Engineer: The binder covers a patch of helices and loops on a bacterial cytochrome c, with charged side chains surrounding aromatic ones.

The target: MDIAEGKALYAENCASCHGAELEGQPDWRSPGPDGRLPAPPHDETGHTWHHPDSVLFDYTKLGGEALMAQRGMEFGSGMPGFGDSLTDQQIRNILGYIRSTWPEDVKQAQAERTKADNGAN

The starting antibody Fv: VH: EVKLEESGGGLVQPGGSMKLSCATSGFTFSSSRMDWVRQSPEKGLEWVAEIFSKHSNFATYYAESVKGRFTISRDDSKRRVYLQMNTLRAEDTGIYYCTGFSYLLDALAYWGQGTLVTVSA VL: DVVMTQTPLSLPVSLGNQASISCRSSQSSSNLFGYSEMHWYLQKPGQSPKLLIYKVSNRASGVPDRFSGSGSGTDFTLKISRVEAEDLGVYFCSQTNDVTVTFGSGTKLEIK

Folding the sequences together gives this model.
Amino acid sequence: MDIAEGKALYAENCASCHGAELEGQPDWRSPGPDGRLPAPPHDETGHTWHHPDSVLFDYTKLGGEALMAQRGMEFGSGMPGFGDSLTDQQIRNILGYIRSTWPEDVKQAQAERTKADNGAN
Amino acid sequence: EVKLEESGGGLVQPGGSMKLSCATSGFTFSSSRMDWVRQSPEKGLEWVAEIFSKHSNFATYYAESVKGRFTISRDDSKRRVYLQMNTLRAEDTGIYYCTGFSYLLDALAYWGQGTLVTVSA
Amino acid sequence: DVVMTQTPLSLPVSLGNQASISCRSSQSSSNLFGYSEMHWYLQKPGQSPKLLIYKVSNRASGVPDRFSGSGSGTDFTLKISRVEAEDLGVYFCSQTNDVTVTFGSGTKLEIK
Repeated sequence: MDIAEGKALYAENCASCHGAELEGQPDWRSPGPDGRLPAPPHDETGHTWHHPDSVLFDYTKLGGEALMAQRGMEFGSGMPGFGDSLTDQQIRNILGYIRSTWPEDVKQAQAERTKADNGAN
Repeated sequence: EVKLEESGGGLVQPGGSMKLSCATSGFTFSSSRMDWVRQSPEKGLEWVAEIFSKHSNFATYYAESVKGRFTISRDDSKRRVYLQMNTLRAEDTGIYYCTGFSYLLDALAYWGQGTLVTVSA
Repeated sequence: DVVMTQTPLSLPVSLGNQASISCRSSQSSSNLFGYSEMHWYLQKPGQSPKLLIYKVSNRASGVPDRFSGSGSGTDFTLKISRVEAEDLGVYFCSQTNDVTVTFGSGTKLEIK
């Protein structure tokens, strides 16, 4: 895990939508004029930490619309996939950076979700 | 042992102001989300406000019924949470609880004893 | 806004009998990117609410195994297999989502 590289990649690829301080877009809880949700926070105020590592990785690699389609659902997402422009390790480094900014209790809560996901096969 | 102790309640006239305080101990306050919940015979339990940790620049959120009138704040050096209530109305009458959110349980896991606020002419 | 509807509002029960309390949420947490969890609280006379059941079916620390929670989607149930005098109080269901916490109106458990 390279947190410094993850921070640089976050600034380059993610911060324009999710905020340089991981704060998300204004009014992110309400759909915008186009009916899509604005980019949510990646800090403790959002819902990134509610998901196991596998979901965060797949969402970043595939994008929101493609991930939901794999699960048999239609969902209009403004989150693009990064699998064509970033390597798997670069994506992991971005997620490592995001996790590194969280309060310890939030890191622990997210780690338990990943542990439960791994135990579910 | 987690302890939450509210103070500052009492009788106040409509249009008045009051500041509640919550002393906390027994948990890592600096990484915790804190909430205020109130209780009245008419509305039962009603979530009022939340404040996050320094990791989100102390982000705050409010119930629609109190937006613009109430301000939640915290002092991490003193391990205290506050609720400044302005332009009080009769419907703000109730018992106000300081609560601690558990990220692991996804619930308001810790509750103080409450402080009574009465808004009456 | 989420609305939590509890039934019944008042529940008289004989000691040793089973009690069952229902809670219905106006919104389901079916969205992969949305989040919500269901909880139960007990407020004994003269006390503040205390967490009883979290995440639908998990008992909080110190809660006896005669309490059980179940449900999915929008419909949830709290059961007490053998009511004891210490179980008196008001039971609240609660939904926590990304932003807010919502509570049901409460069910007052009474010994008849």

Analyst: All structures and binding changes here are computed, not observed. Numbering runs sequentially along each chain. HC and LC mark the binder's heavy and light chains, and unmarked residues are the target's. The template is the best design so far.

Engineer: Would HC S31→A + S32→D + S56→G strengthen the binder's predicted grip?

Analyst: No, the predicted grip is far weaker. HC S31 in CDR-H1 hydrogen-bonds to D105, and HC S56 in CDR-H2 contacts E44. The variant cannot be placed reliably, so its contacts are unknown, though an aspartate near D105 could be repelled.

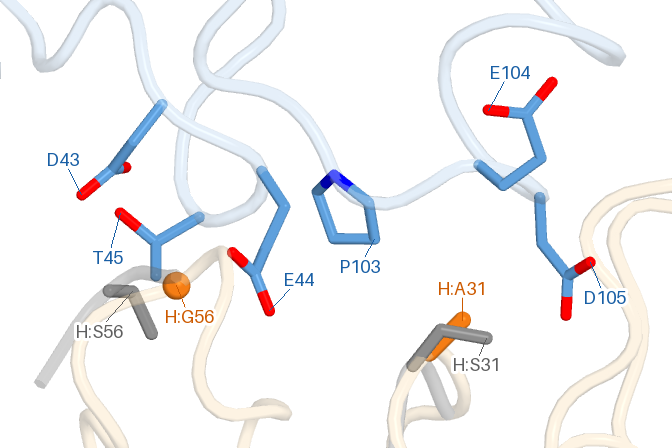
HC S56→G and S31→A overlaid on the earlier pose near E44 and D105, with old side chains gray, new ones orange and target residues blue. Here and below, any dashes link polar atoms that lie close in one sampled model; the text goes by what most predictions agree on, which may be fewer bonds.

Engineer: Does HC H55→T strengthen its modelled hold?

Analyst: No, predicted binding gets weaker. This CDR-H2 histidine lies against W102 and P103. Threonine keeps P103 and hydrogen-bonds to E44 but loses W102, so the larger ring probably fills the site better.

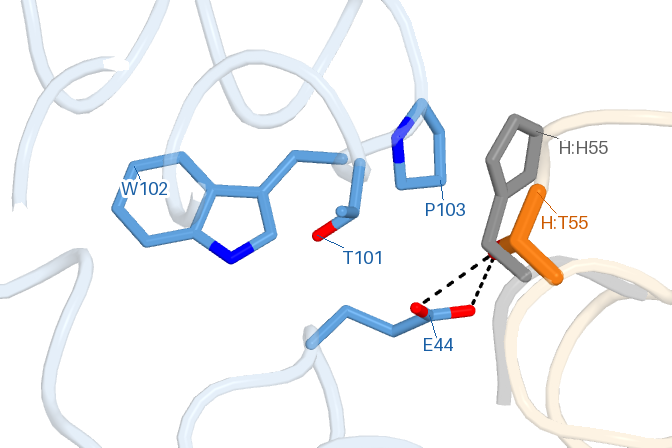
HC H55→T near E44, W102 and P103.

Engineer: Is HC F52→Y + N57→R + Y103→W predicted to bind less well than the template?

Analyst: No, better binding is predicted, and this becomes the template. HC Y52 keeps E44 and T45. HC R57 forms a salt bridge with D43, where asparagine had no stable contact. In CDR-H3, the broader HC W103 adds E44 to W49, D105 and V106. Any of the three may contribute.

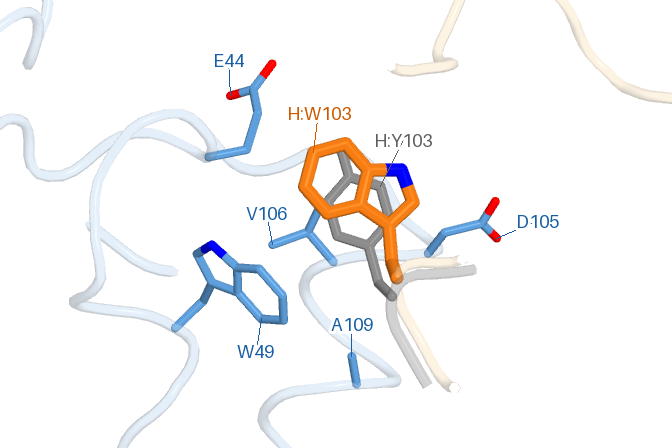
HC Y103→W among E44, W49, D105 and V106.

Engineer: Would you expect LC N31→T to help engagement?

Analyst: No, predicted engagement seems unaffected, so the template stays. This CDR-L1 position goes from no lasting contact to merely grazing H51.

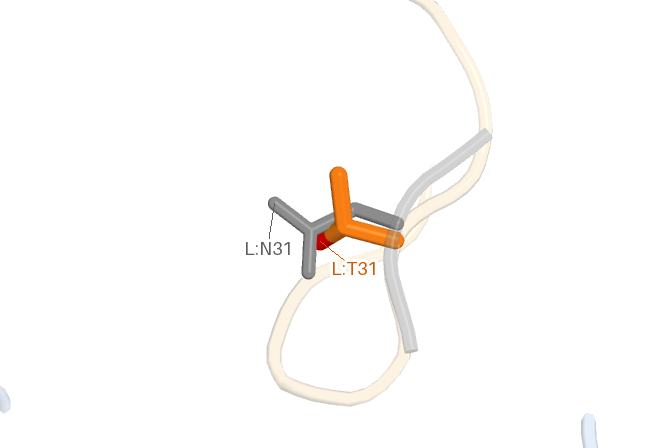
LC N31→T, with no target residue close enough to draw.

Engineer: Would HC W103→R + LC F33→N + LC V99→Q tighten the predicted grip?

Analyst: No, the modelled grip weakens. HC R103 gains salt bridges with E44 and D105, and LC Q99 keeps R29. But LC N33 retains only F75, losing Y59, G64, M68 and a backbone hydrogen bond to H47. The new charge pairs may not make up for that.

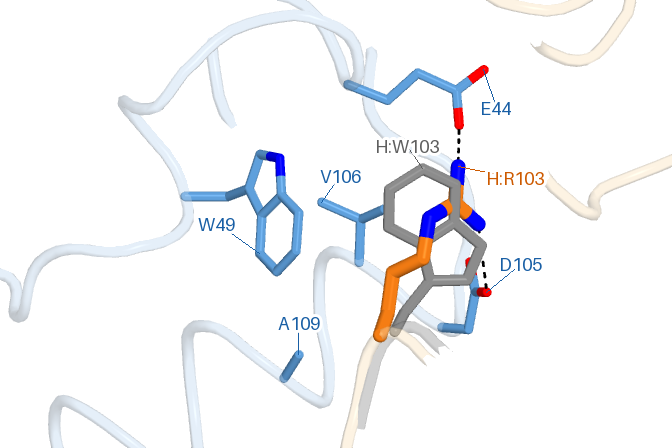
HC W103→R near E44, W49 and D105.

Engineer: Does HC R57→Y improve the modelled hold?

Analyst: No, computed binding gets weaker. Tyrosine gives up the D43 salt bridge and only brushes E21. This acidic corner apparently prefers a positive charge.

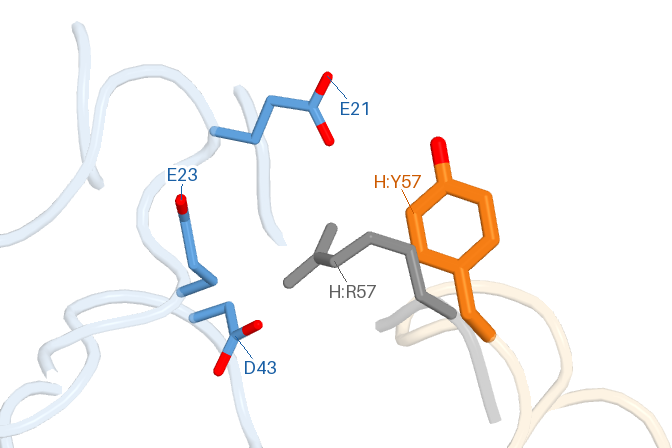
HC R57→Y near E21, E23 and D43.

Engineer: Is weaker binding predicted for HC S56→A?

Analyst: No, the prediction is better binding, and the change is kept. Serine now only skims D43, E44 and T45, whereas alanine rests against E44. A small methyl group probably fits there without a hydroxyl to satisfy.

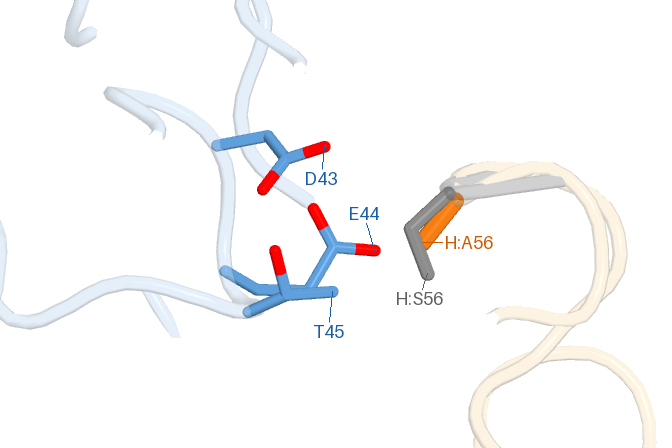
HC S56→A beside D43, E44 and T45.

Engineer: Would you expect HC R57→A + LC E37→D + LC V99→L to help?

Analyst: No, it is predicted to hinder engagement. LC L99 in CDR-L3 adds W28 to its R29 contact, but LC D37 loses a faint touch on R113 and HC A57 loses D43. That missing salt bridge is a plausible cause, given the tyrosine result.

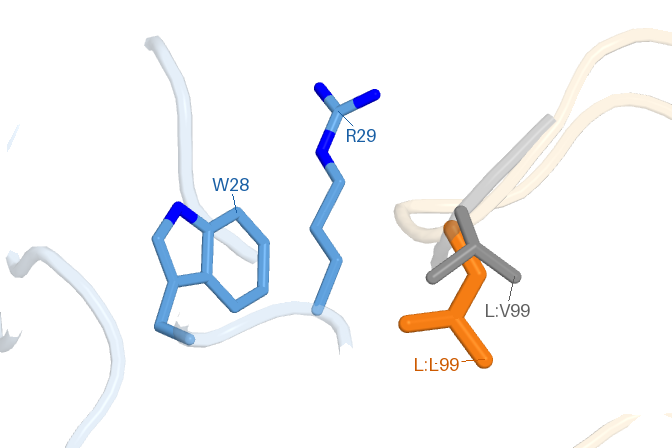
LC V99→L beside W28 and R29.

Engineer: Would LC L32→I + F33→E + T100→G strengthen the computed grip?

Analyst: Yes, predicted binding strengthens, giving a new template. LC L32 only grazed H51, while isoleucine settles against V55, Y59, L67 and M68. LC E33 trades phenylalanine's contacts with L67 and M68 for hydrogen bonds to Y59, S77 and, through the backbone, H47. LC G100 just reaches R29. CDR-L1 seems to serve both greasy and polar groups, though no single change is isolated.

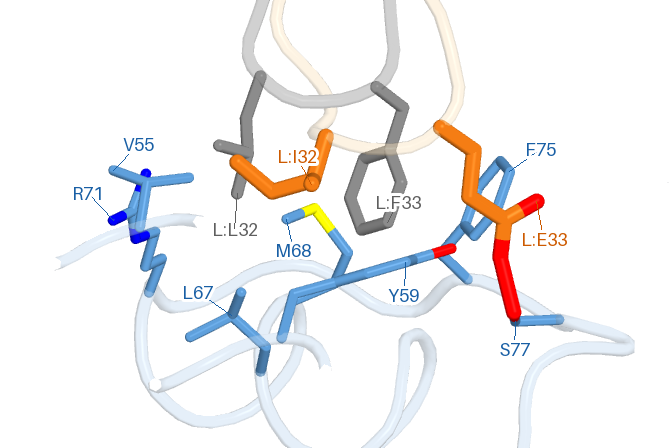
LC F33→E and L32→I near V55, Y59, L67, M68 and S77.

Engineer: Does LC S30→D firm up the predicted hold?

Analyst: No, modelled binding stays roughly where it was, so it is not kept. Serine hardly meets M73, and aspartate finds no partner.

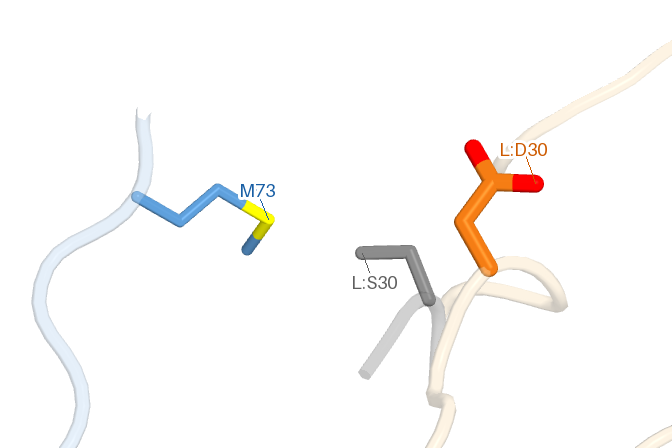
LC S30→D near M73.

Engineer: Would the LC V99→S variant be expected to bind less well?

Analyst: No, comparable binding is predicted, and the template stands. Serine gives up most of valine's contact with R29, while LC E37 gains a salt bridge with R113. Either that compensates or the valine matters little.

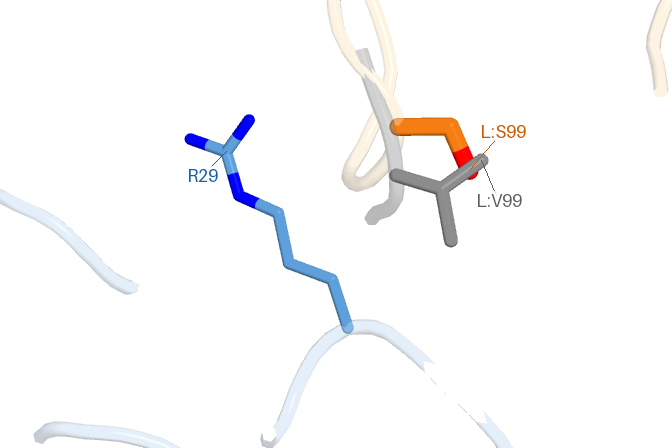
LC V99→S beside R29.

Engineer: Would you expect HC A56→K + LC N31→Y + LC K55→Q to aid engagement?

Analyst: No, predicted engagement is far worse. HC K56 keeps E44 and adds T45 and a D43 salt bridge. LC Y31 moves from M68 to L37, and LC Q55 removes a positive charge near R113. HC H55 stops pressing on E44, so lysine may crowd the loop, but these contacts hardly explain so large a drop.

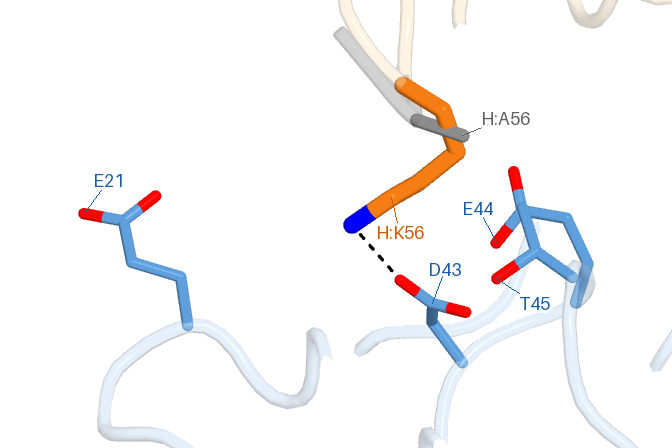
HC A56→K beside D43, E44 and T45.

Engineer: Would HC S31→T + HC A109→K + LC V99→S improve the modelled grip?

Analyst: No, computed binding is about level, and nothing carries forward. HC T31 loses a marginal touch on D105, HC position 109 stays clear of the target, and LC S99 again loosens from R29.

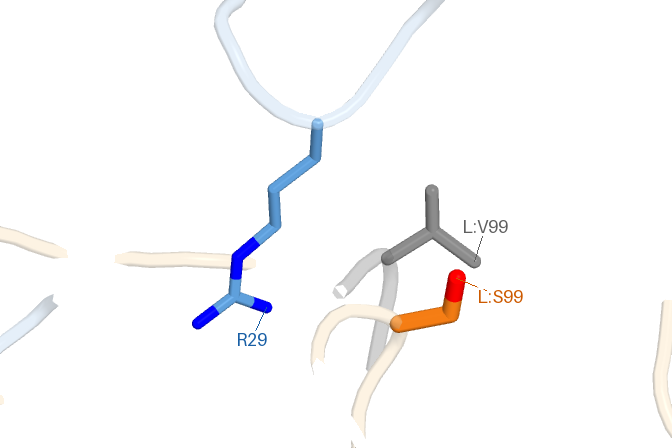
LC V99→S next to R29.

Engineer: Does HC A56→S + R57→N + W103→Y strengthen the computed hold?

Analyst: No, predicted binding weakens with these starting residues restored. HC S56 only skims E44, and HC N57 loses E21 and D43. HC Y103 touches the same residues as tryptophan, so the other two could account for the drop.

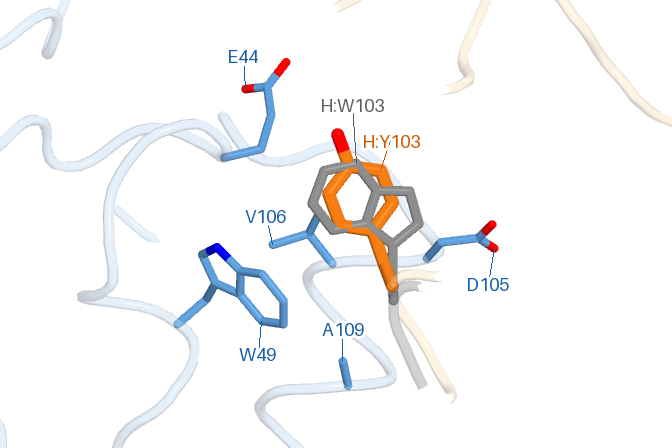
HC W103→Y among E44, W49, D105 and V106.

Engineer: Is HC R57→L + HC L104→F + LC S30→P predicted to bind less well?

Analyst: Yes, weaker binding is predicted. HC F104 lies against Q108 and A109, where leucine made only glancing contacts, and LC P30 leaves M73. HC L57 loses E21 and D43, which again may be the cost.

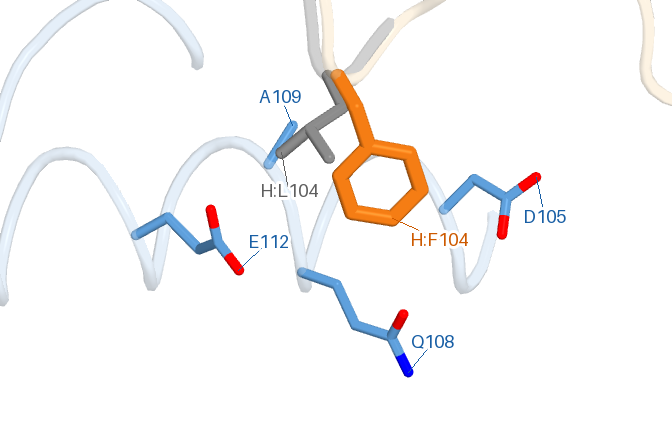
HC L104→F near Q108, A109 and E112.

Engineer: Would you expect LC N31→R + E33→F + V99→S to help?

Analyst: No, predicted engagement seems unaffected, so the template stays. LC R31 leaves M68 for L37 and a hydrogen bond to the W28 backbone, and LC S99 loosens from R29. LC F33 swaps hydrogen bonds with Y59 and S77 for a seat against V55, Y59, L67 and M68, suggesting glutamate is not essential.

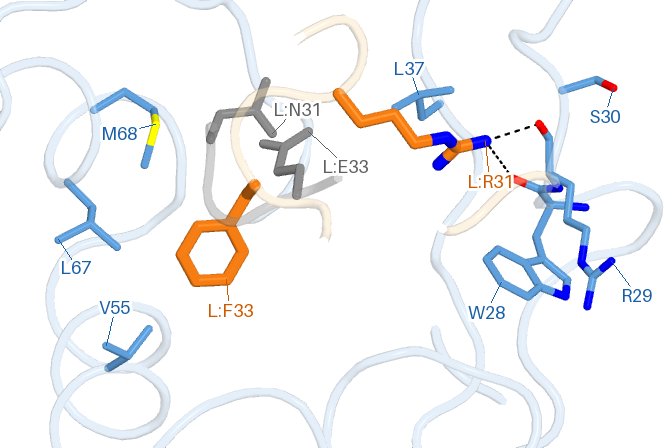
LC E33→F and N31→R near W28, L37, V55, L67 and M68.

Engineer: Which design is best overall?

Analyst: It carries HC F52→Y + S56→A + N57→R + Y103→W and LC L32→I + F33→E + T100→G. Its interface is confidently modelled, and it is predicted to bind far better than the start.

Its sequence: VH: EVKLEESGGGLVQPGGSMKLSCATSGFTFSSSRMDWVRQSPEKGLEWVAEIYSKHARFATYYAESVKGRFTISRDDSKRRVYLQMNTLRAEDTGIYYCTGFSWLLDALAYWGQGTLVTVSA VL: DVVMTQTPLSLPVSLGNQASISCRSSQSSSNIEGYSEMHWYLQKPGQSPKLLIYKVSNRASGVPDRFSGSGSGTDFTLKISRVEAEDLGVYFCSQTNDVGVTFGSGTKLEIK

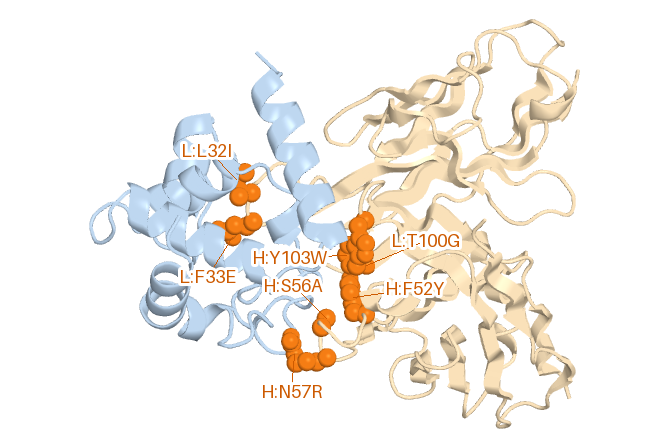
The whole final complex, target pale blue and binder pale orange, with side chains that differ from the start as orange spheres.

Engineer: What does this target want from a binder?

Analyst: Around D43 and E44, the predictions favor HC R57 for charge, a small HC A56 and the ring of HC H55. They also favor aromatics at HC 52 and 103, the latter against W49 and V106. HC D106 pairs with H50 and R113, though it is never varied.

In the light chain, they favor hydrophobic LC I32 on V55, Y59, L67 and M68, with glutamate or phenylalanine at LC 33. LC 30, 31 and 99 tolerate some substitutions.

They argue against removing the HC R57 charge or putting threonine at HC 55. Glycine or lysine at HC 56, aspartate at HC 32 and asparagine at LC 33 are suspect, though each appears only alongside other changes.